Predicted effects of side-chain swaps in an antibody Fv against a DUF4307 protein

The target is a DUF4307 domain-containing protein from the Terrabacteria group. The site addressed by the antibody Fv consists mostly of strands, with a few loop residues. All structures and binding outcomes here are computer predictions, not measurements.

Target sequence: MFTVWVIWAGPGQTSHGLDTDDVGYEVVSAHRTVVHTQVSVDPGTTAKCAVQVLDKSYTIVGWKEIRVPASDQRTRSITTPVNTVSRGVTGLIHDCWVP

Starting Fv: VH: QVQLVQSGAEVKKPGASVKVSCKASGYIFTDHHMNWVRQAPGQGLEWMGEIDPDNGDTYYDEKFQGRVTMTRDTSISTAYMELSRLRSDDTAVYYCARLADEDPTALDYWGQGTTVTVSS VL: DIQMTQSPSFLSASVGDRVTITCRASQSFSDSLAWYQQKPEKAPKRLIYKASNLASGVPSRFSGSGSGTEFTLTISSLQPEDFATYYCQQFGDKGYTFGQGTKLEIK

Numbering runs sequentially along each chain and follows no antibody convention. In the starting complex, target R32 forms a salt bridge with heavy-chain E50 and hydrogen bonds with heavy-chain H33, the backbone of heavy-chain P104 and light-chain Y96. Binder aspartates pair with target K64, R67 and R87, while target V28, V34 and P81 offer nonpolar surface. Each mutant is made from and compared with the reference, meaning the best design so far, which is initially the starting Fv.

Mutant 1 carries light-chain F91→W, and its predicted affinity is lower. The phenylalanine, in CDR-L3, rests against target V28, S29 and R32. Tryptophan is also aromatic, but its larger ring system may not fit this space. The mutant has no reliable modelled pose, so its contacts are unknown.

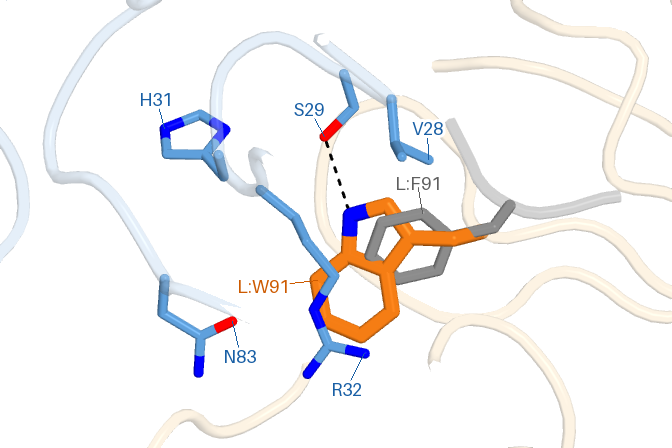
Light-chain F91→W near target V28, S29 and R32, with the old side chain in gray, the new one in orange and target residues in blue. In every panel, a dashed line is a polar contact in that particular model; the text follows the consensus of the predictions, so the two can differ.

In mutant 2, heavy-chain T105→K gives a far lower predicted affinity. This CDR-H3 threonine lies against target V28. Although the new complex cannot be placed with confidence, a long, positive lysine is plausibly ill suited to a nonpolar spot near target R32.

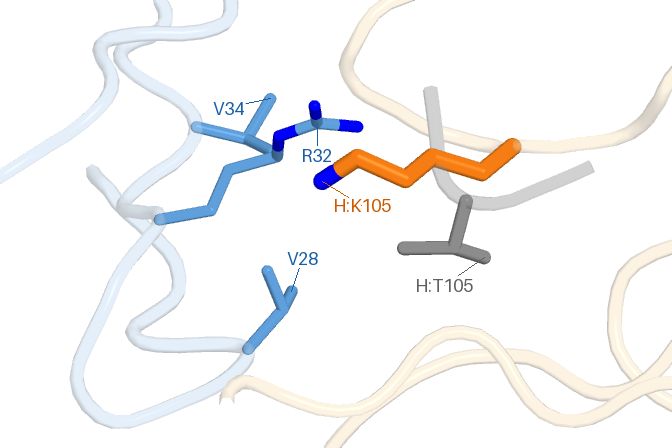
Heavy-chain T105→K, overlaid on the reference pose, with target V28, R32 and V34.

Mutant 3, light-chain F91→N, has a lower predicted affinity than the reference. Its pose is uncertain, but a small polar amide is unlikely to cover target V28, S29 and R32 as the ring does. Together with the tryptophan result, this suggests that a ring of about phenylalanine's size suits the position.

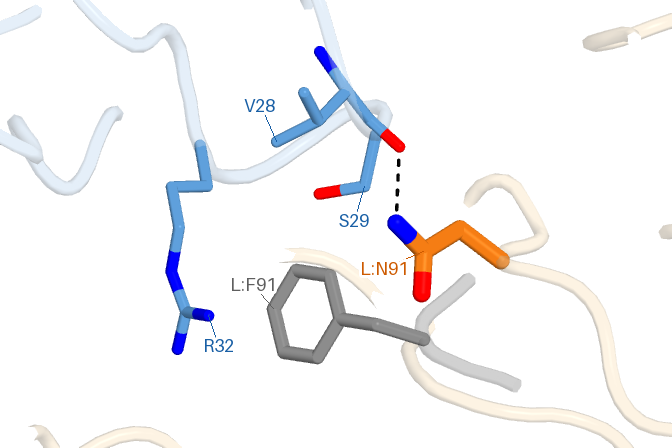
Light-chain F91→N beside target V28, S29 and R32.

Mutant 4 combines heavy-chain E50→G with light-chain F29→L/Y96→W, and predicted affinity is lower. In the reference, heavy-chain E50 of CDR-H2 pairs with target R32 and hydrogen-bonds to target N83. Light-chain Y96 also bonds to that arginine, and light-chain F29 of CDR-L1 covers target V28 and S29. Removing the carboxylate and the hydroxyl probably leaves the arginine poorly satisfied, but no dependable pose emerges and the swaps cannot be separated.

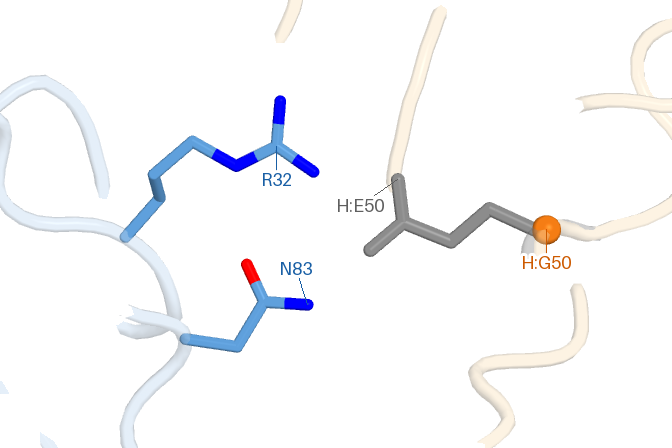
Heavy-chain E50→G, superimposed on the reference pose, with target R32 and N83.

With heavy-chain D54→K and light-chain D93→G, mutant 5 is lower in predicted affinity. Both aspartates form salt bridges in the reference, the first with target K64 and the second with target R87. The mutant's geometry is unresolved. Lysine would bring like charges together and glycine would offer no side chain for pairing, so either swap could contribute.

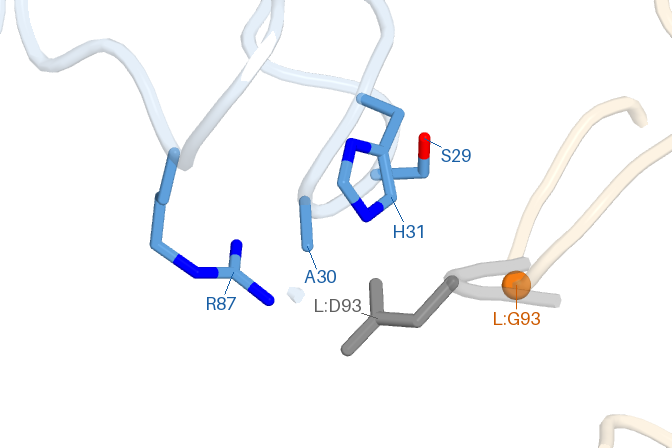
Light-chain D93→G with target S29, A30, H31 and R87.

Light-chain D93→N, alone in mutant 6, lowers predicted affinity. Besides pairing with target R87, this CDR-L3 aspartate touches target A30 and hydrogen-bonds to its backbone. Asparagine has nearly the same shape but no charge, which suggests that the charge matters, though there is no trustworthy pose to confirm it.

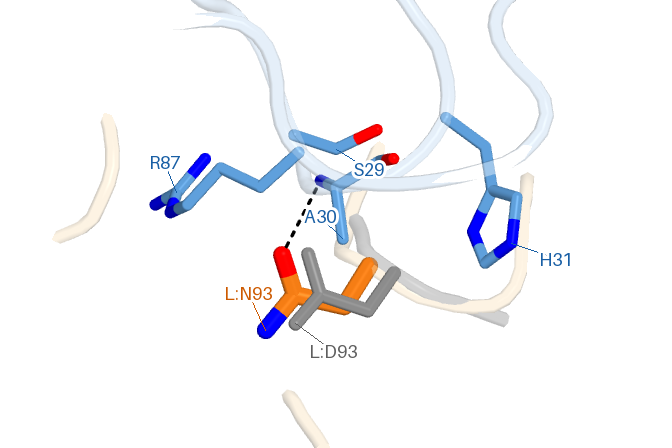
Light-chain D93→N alongside target S29, A30, H31 and R87.

Mutant 7 pairs heavy-chain E50→Q with light-chain G92→F, and predicted affinity is much lower. Glutamine cannot reproduce the salt bridge to target R32, and phenylalanine adds bulk where glycine only grazes target S29. Lost charge and crowding are both plausible causes, but the new contacts cannot be assigned.

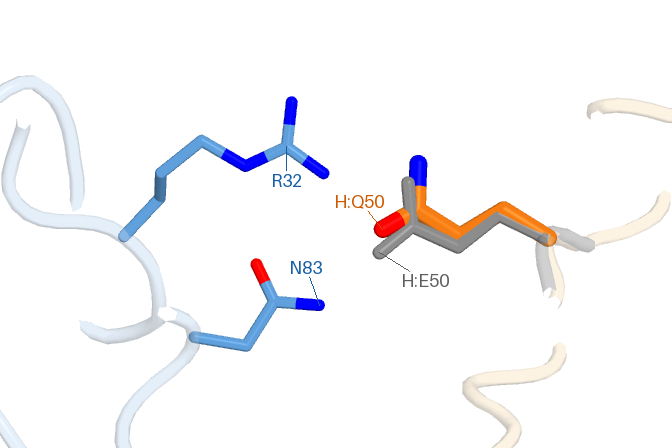
Heavy-chain E50→Q, laid over the reference pose, with target R32 and N83.

Mutant 8 carries heavy-chain H33→Y, and its predicted affinity is far higher. The CDR-H1 histidine hydrogen-bonds to target R32. Tyrosine instead lies against target R32, P81 and N83 and hydrogen-bonds to the backbone of P81. The longer aromatic side chain appears to fill the space better while reaching a backbone partner with its hydroxyl. As the only swap, it accounts for the gain, and this mutant becomes the reference.

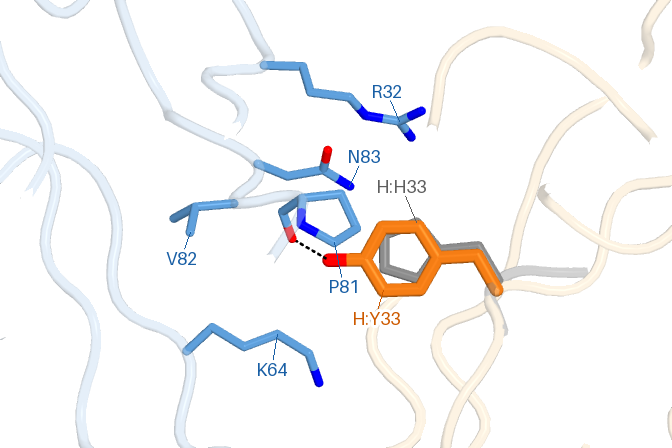
Heavy-chain H33→Y among target R32, K64, P81, V82 and N83.

For mutant 9, heavy-chain Y33→F/Y59→A with light-chain S30→P, predicted affinity is far lower. Heavy-chain F33 keeps the packing on target R32, P81 and N83 but loses the backbone hydrogen bond. Heavy-chain A59 gives up a faint contact with target H31, and light-chain position 30 has no consistent contact before or after. Heavy-chain D54 regains a salt bridge with target K64. The missing hydroxyl is a likely cost, although the alanine or a proline effect on CDR-L1 could also matter.

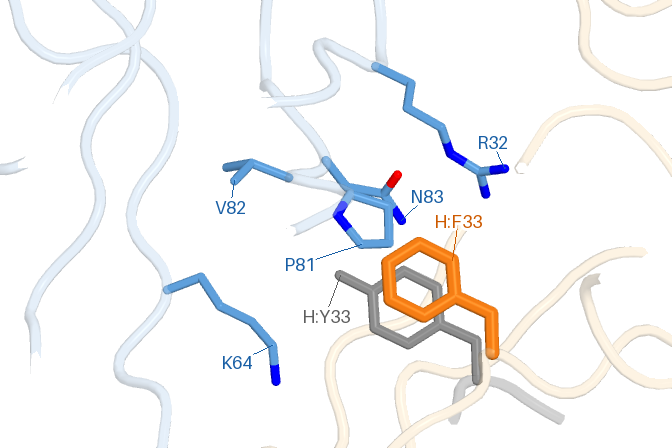
Heavy-chain Y33→F with target R32, K64, P81, V82 and N83.

Heavy-chain D54→T and light-chain F91→Y give mutant 10 a higher predicted affinity. In the current reference the CDR-H2 aspartate only brushes target K64 and E65, whereas threonine hydrogen-bonds to K64. The tyrosine preserves the ring's packing and adds a hydrogen bond to target S29. Elsewhere, heavy-chain I28 and L99 gain packing on target R67 and R32, respectively, and heavy-chain Y33 bonds to the backbone of target N83. Either new hydroxyl may help, and both swaps pass into the reference.

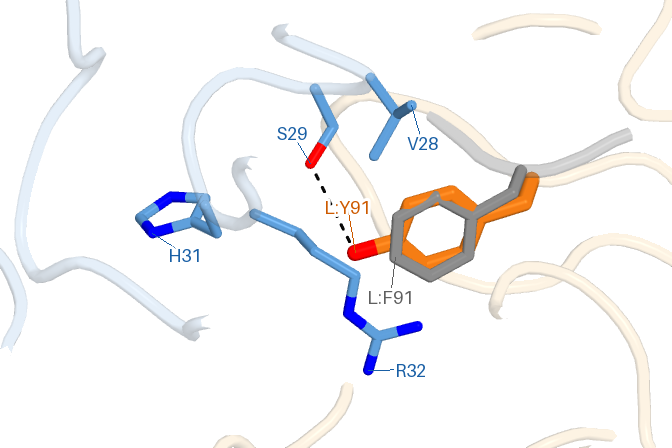
Light-chain F91→Y next to target V28, S29, H31 and R32.

Mutant 11 joins heavy-chain T105→I to light-chain D31→N/G92→N, and predicted affinity drops sharply. Packing at heavy-chain position 105 moves from target V28 to V34. Light-chain position 31 still lacks a stable contact, and position 92 remains marginal at target V28 and S29. Heavy-chain P104 gains contact with target T79, but heavy-chain L99 leaves target R32 and light-chain Y91 loses its bond to target S29. These shifts do not clearly explain so large a fall.

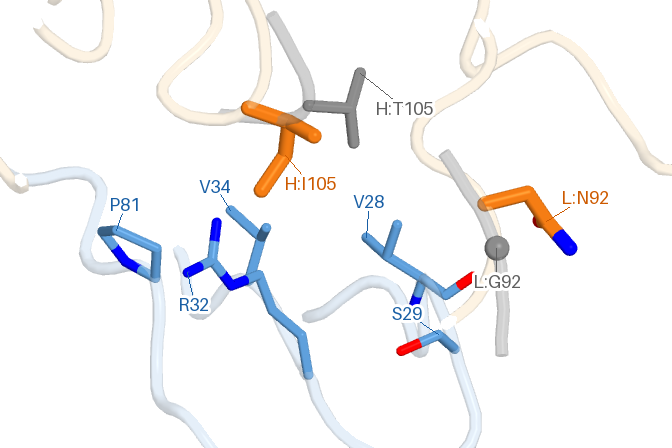
Heavy-chain T105→I and light-chain G92→N with target V28, S29, R32, V34 and P81.

In mutant 12, heavy-chain E50→F and light-chain Y91→K/D93→M leave predicted affinity far lower. The swaps remove the acidic partners of target R32 and R87 and replace the ring over target V28, S29 and R32 with a positive charge. No convincing pose is found, and poor charge matching with this basic surface is a reasonable explanation.

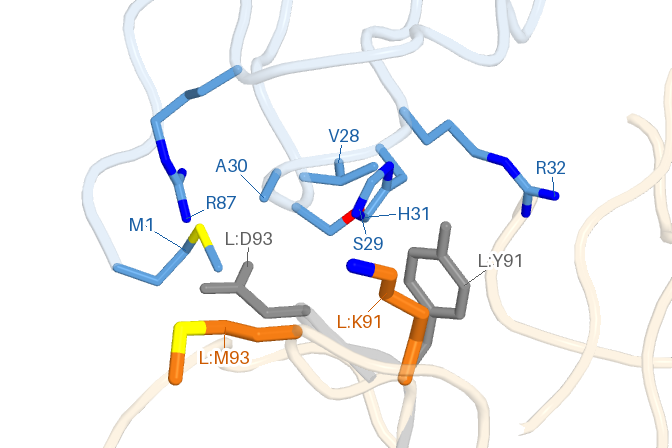
Light-chain Y91→K/D93→M, overlaid on the reference pose, near target V28, S29, A30, R32 and R87.

Mutant 13 has heavy-chain T105→I/A106→S with light-chain G92→N, and predicted affinity is higher. The isoleucine gives up packing on target V28 and only skims R32, heavy-chain position 106 has no persistent contact in either form, and the asparagine just reaches target S29. Heavy-chain D52 gains packing on target K64, while heavy-chain L99 and light-chain Y91 lose the same contacts as in mutant 11. The contacts do not explain the gain. Since the two mutants share their other swaps, heavy-chain A106→S may help, light-chain D31→N may hurt, or both. Mutant 13 becomes the reference.

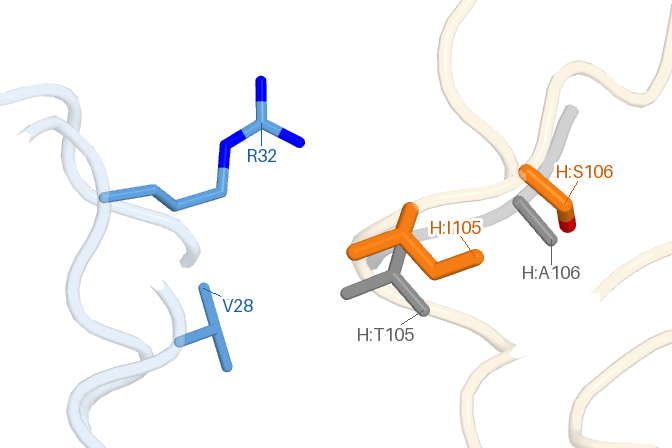
Heavy-chain T105→I/A106→S near target V28 and R32.

Mutant 14, heavy-chain Y33→S with light-chain Y91→Q/N92→H, shows a much lower predicted affinity. Heavy-chain Y33 lies against target R32, K64, P81 and N83, light-chain Y91 covers target V28, S29 and R32, and light-chain N92 is peripheral. The mutant cannot be positioned reliably, but serine and glutamine probably fail to replace the aromatic surfaces around the arginine.

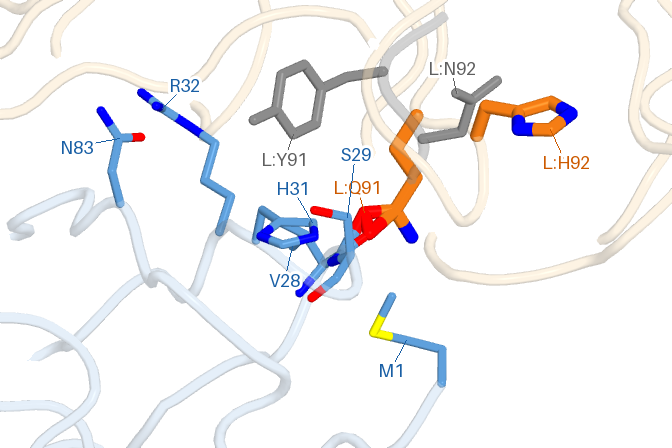
Light-chain Y91→Q/N92→H with target V28, S29, H31, R32 and N83.

The single swap in mutant 15, heavy-chain E50→L, makes predicted affinity far lower. Leucine touches target N83 but supplies neither the hydrogen bond to it nor the salt bridge to target R32. Light-chain Y96 also loses its bond to that arginine, and light-chain Y91 its packing on target S29. The glutamate thus appears both to balance the arginine's charge and to organize neighboring contacts.

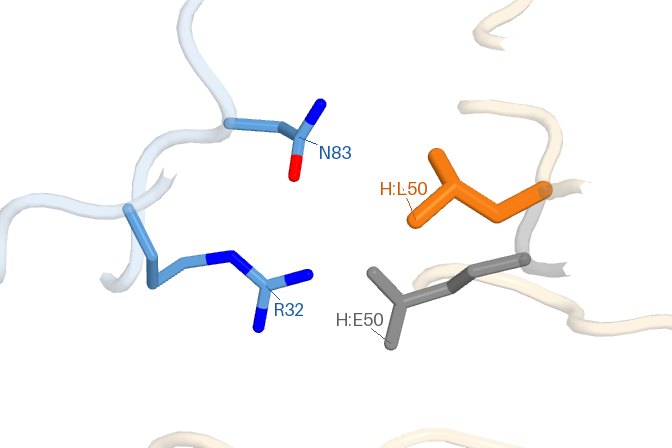
Heavy-chain E50→L beside target R32 and N83.

When heavy-chain P104→F and light-chain Y91→F are combined in mutant 16, predicted affinity is lower. Heavy-chain F104 keeps proline's backbone bond to target R32 and packing on V34, and also reaches target T79 and P81. Light-chain F91 loses contact with target V28. Heavy-chain Y33 gains a bond to target N83 but leaves K64, against which heavy-chain T54 now packs, and heavy-chain I28 and D31 both lose target R67. The bulkier CDR-H3 residue may shift the Fv, though its effect is not isolated.

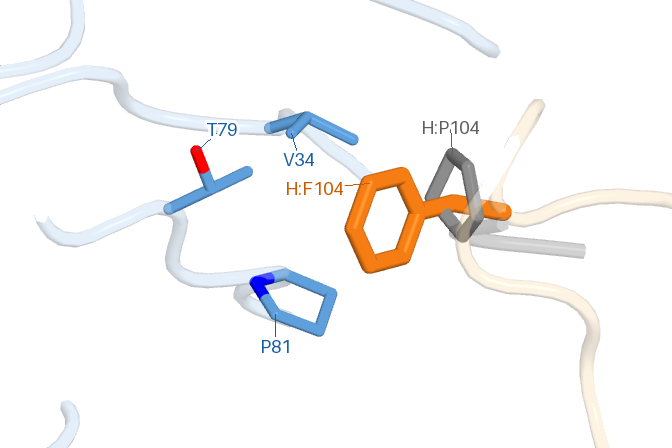
Heavy-chain P104→F with target V34, T79 and P81.

Mutant 17 carries heavy-chain L99→I/I105→Q, with a far lower predicted affinity. In the reference, the leucine rests on target P81 and the isoleucine makes only glancing contact with target R32. Branching nearer the backbone at position 99, or a longer polar side chain at 105, might disturb CDR-H3, but without a credible pose the cause remains open.

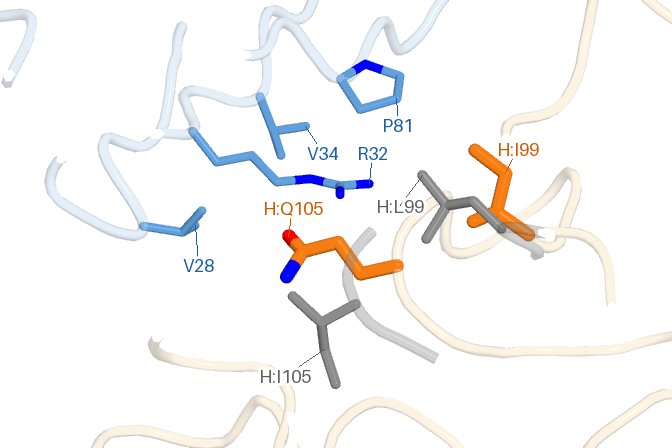
Heavy-chain L99→I/I105→Q near target V28, R32, V34 and P81.

Heavy-chain Y33→F/Y59→T and light-chain D93→T give mutant 18 a much lower predicted affinity. Phenylalanine lacks the hydroxyl for bonding to the backbone of target P81 and N83. The threonines replace a ring lying on target H31 and the charge paired with target R87. The pose is uncertain and no swap can be singled out, though the result agrees with mutants 6 and 9.

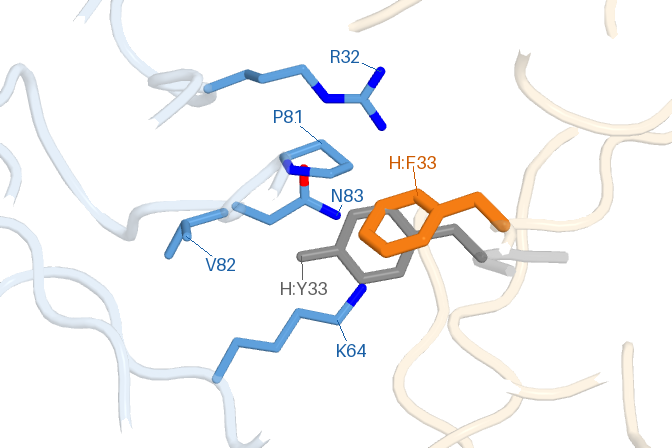
Heavy-chain Y33→F amid target R32, K64, P81, V82 and N83.

The best design in the series is mutant 13, whose predicted affinity is far higher than that of the starting Fv and whose interface is modelled with confidence. It carries heavy-chain H33→Y/D54→T/T105→I/A106→S and light-chain F91→Y/G92→N.

Final Fv: VH: QVQLVQSGAEVKKPGASVKVSCKASGYIFTDHYMNWVRQAPGQGLEWMGEIDPTNGDTYYDEKFQGRVTMTRDTSISTAYMELSRLRSDDTAVYYCARLADEDPISLDYWGQGTTVTVSS VL: DIQMTQSPSFLSASVGDRVTITCRASQSFSDSLAWYQQKPEKAPKRLIYKASNLASGVPSRFSGSGSGTEFTLTISSLQPEDFATYYCQQYNDKGYTFGQGTKLEIK

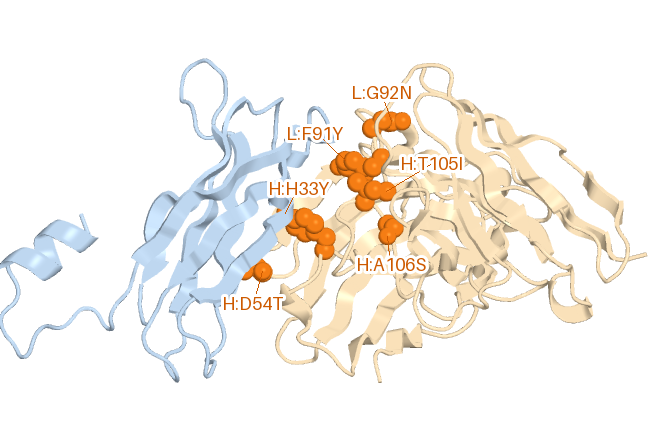
The whole final complex, with the target in pale blue, the Fv in pale orange and side chains that differ from the start as orange spheres.

The predictions favor a binder that surrounds target R32 with an acid and aromatic rings. The clearest preferences are glutamate at heavy-chain 50, for the salt bridge, and tyrosine at heavy-chain 33, for packing and for hydrogen bonds to the backbone of target P81 and N83. Light-chain 91 suits a single aromatic ring over target V28 and S29, with tyrosine in the best design, and light-chain 93 favors aspartate opposite target R87. Light-chain Y96 and heavy-chain L99 and P104 complete this core, while heavy-chain D31, D52 and T54 meet target R67 and K64 with acidic or hydroxyl groups, although none of these is tested alone. The predictions disfavor removing the charge at heavy-chain 50 or light-chain 93, introducing lysine against this basic site, and placing tryptophan or a nonaromatic polar residue at light-chain 91.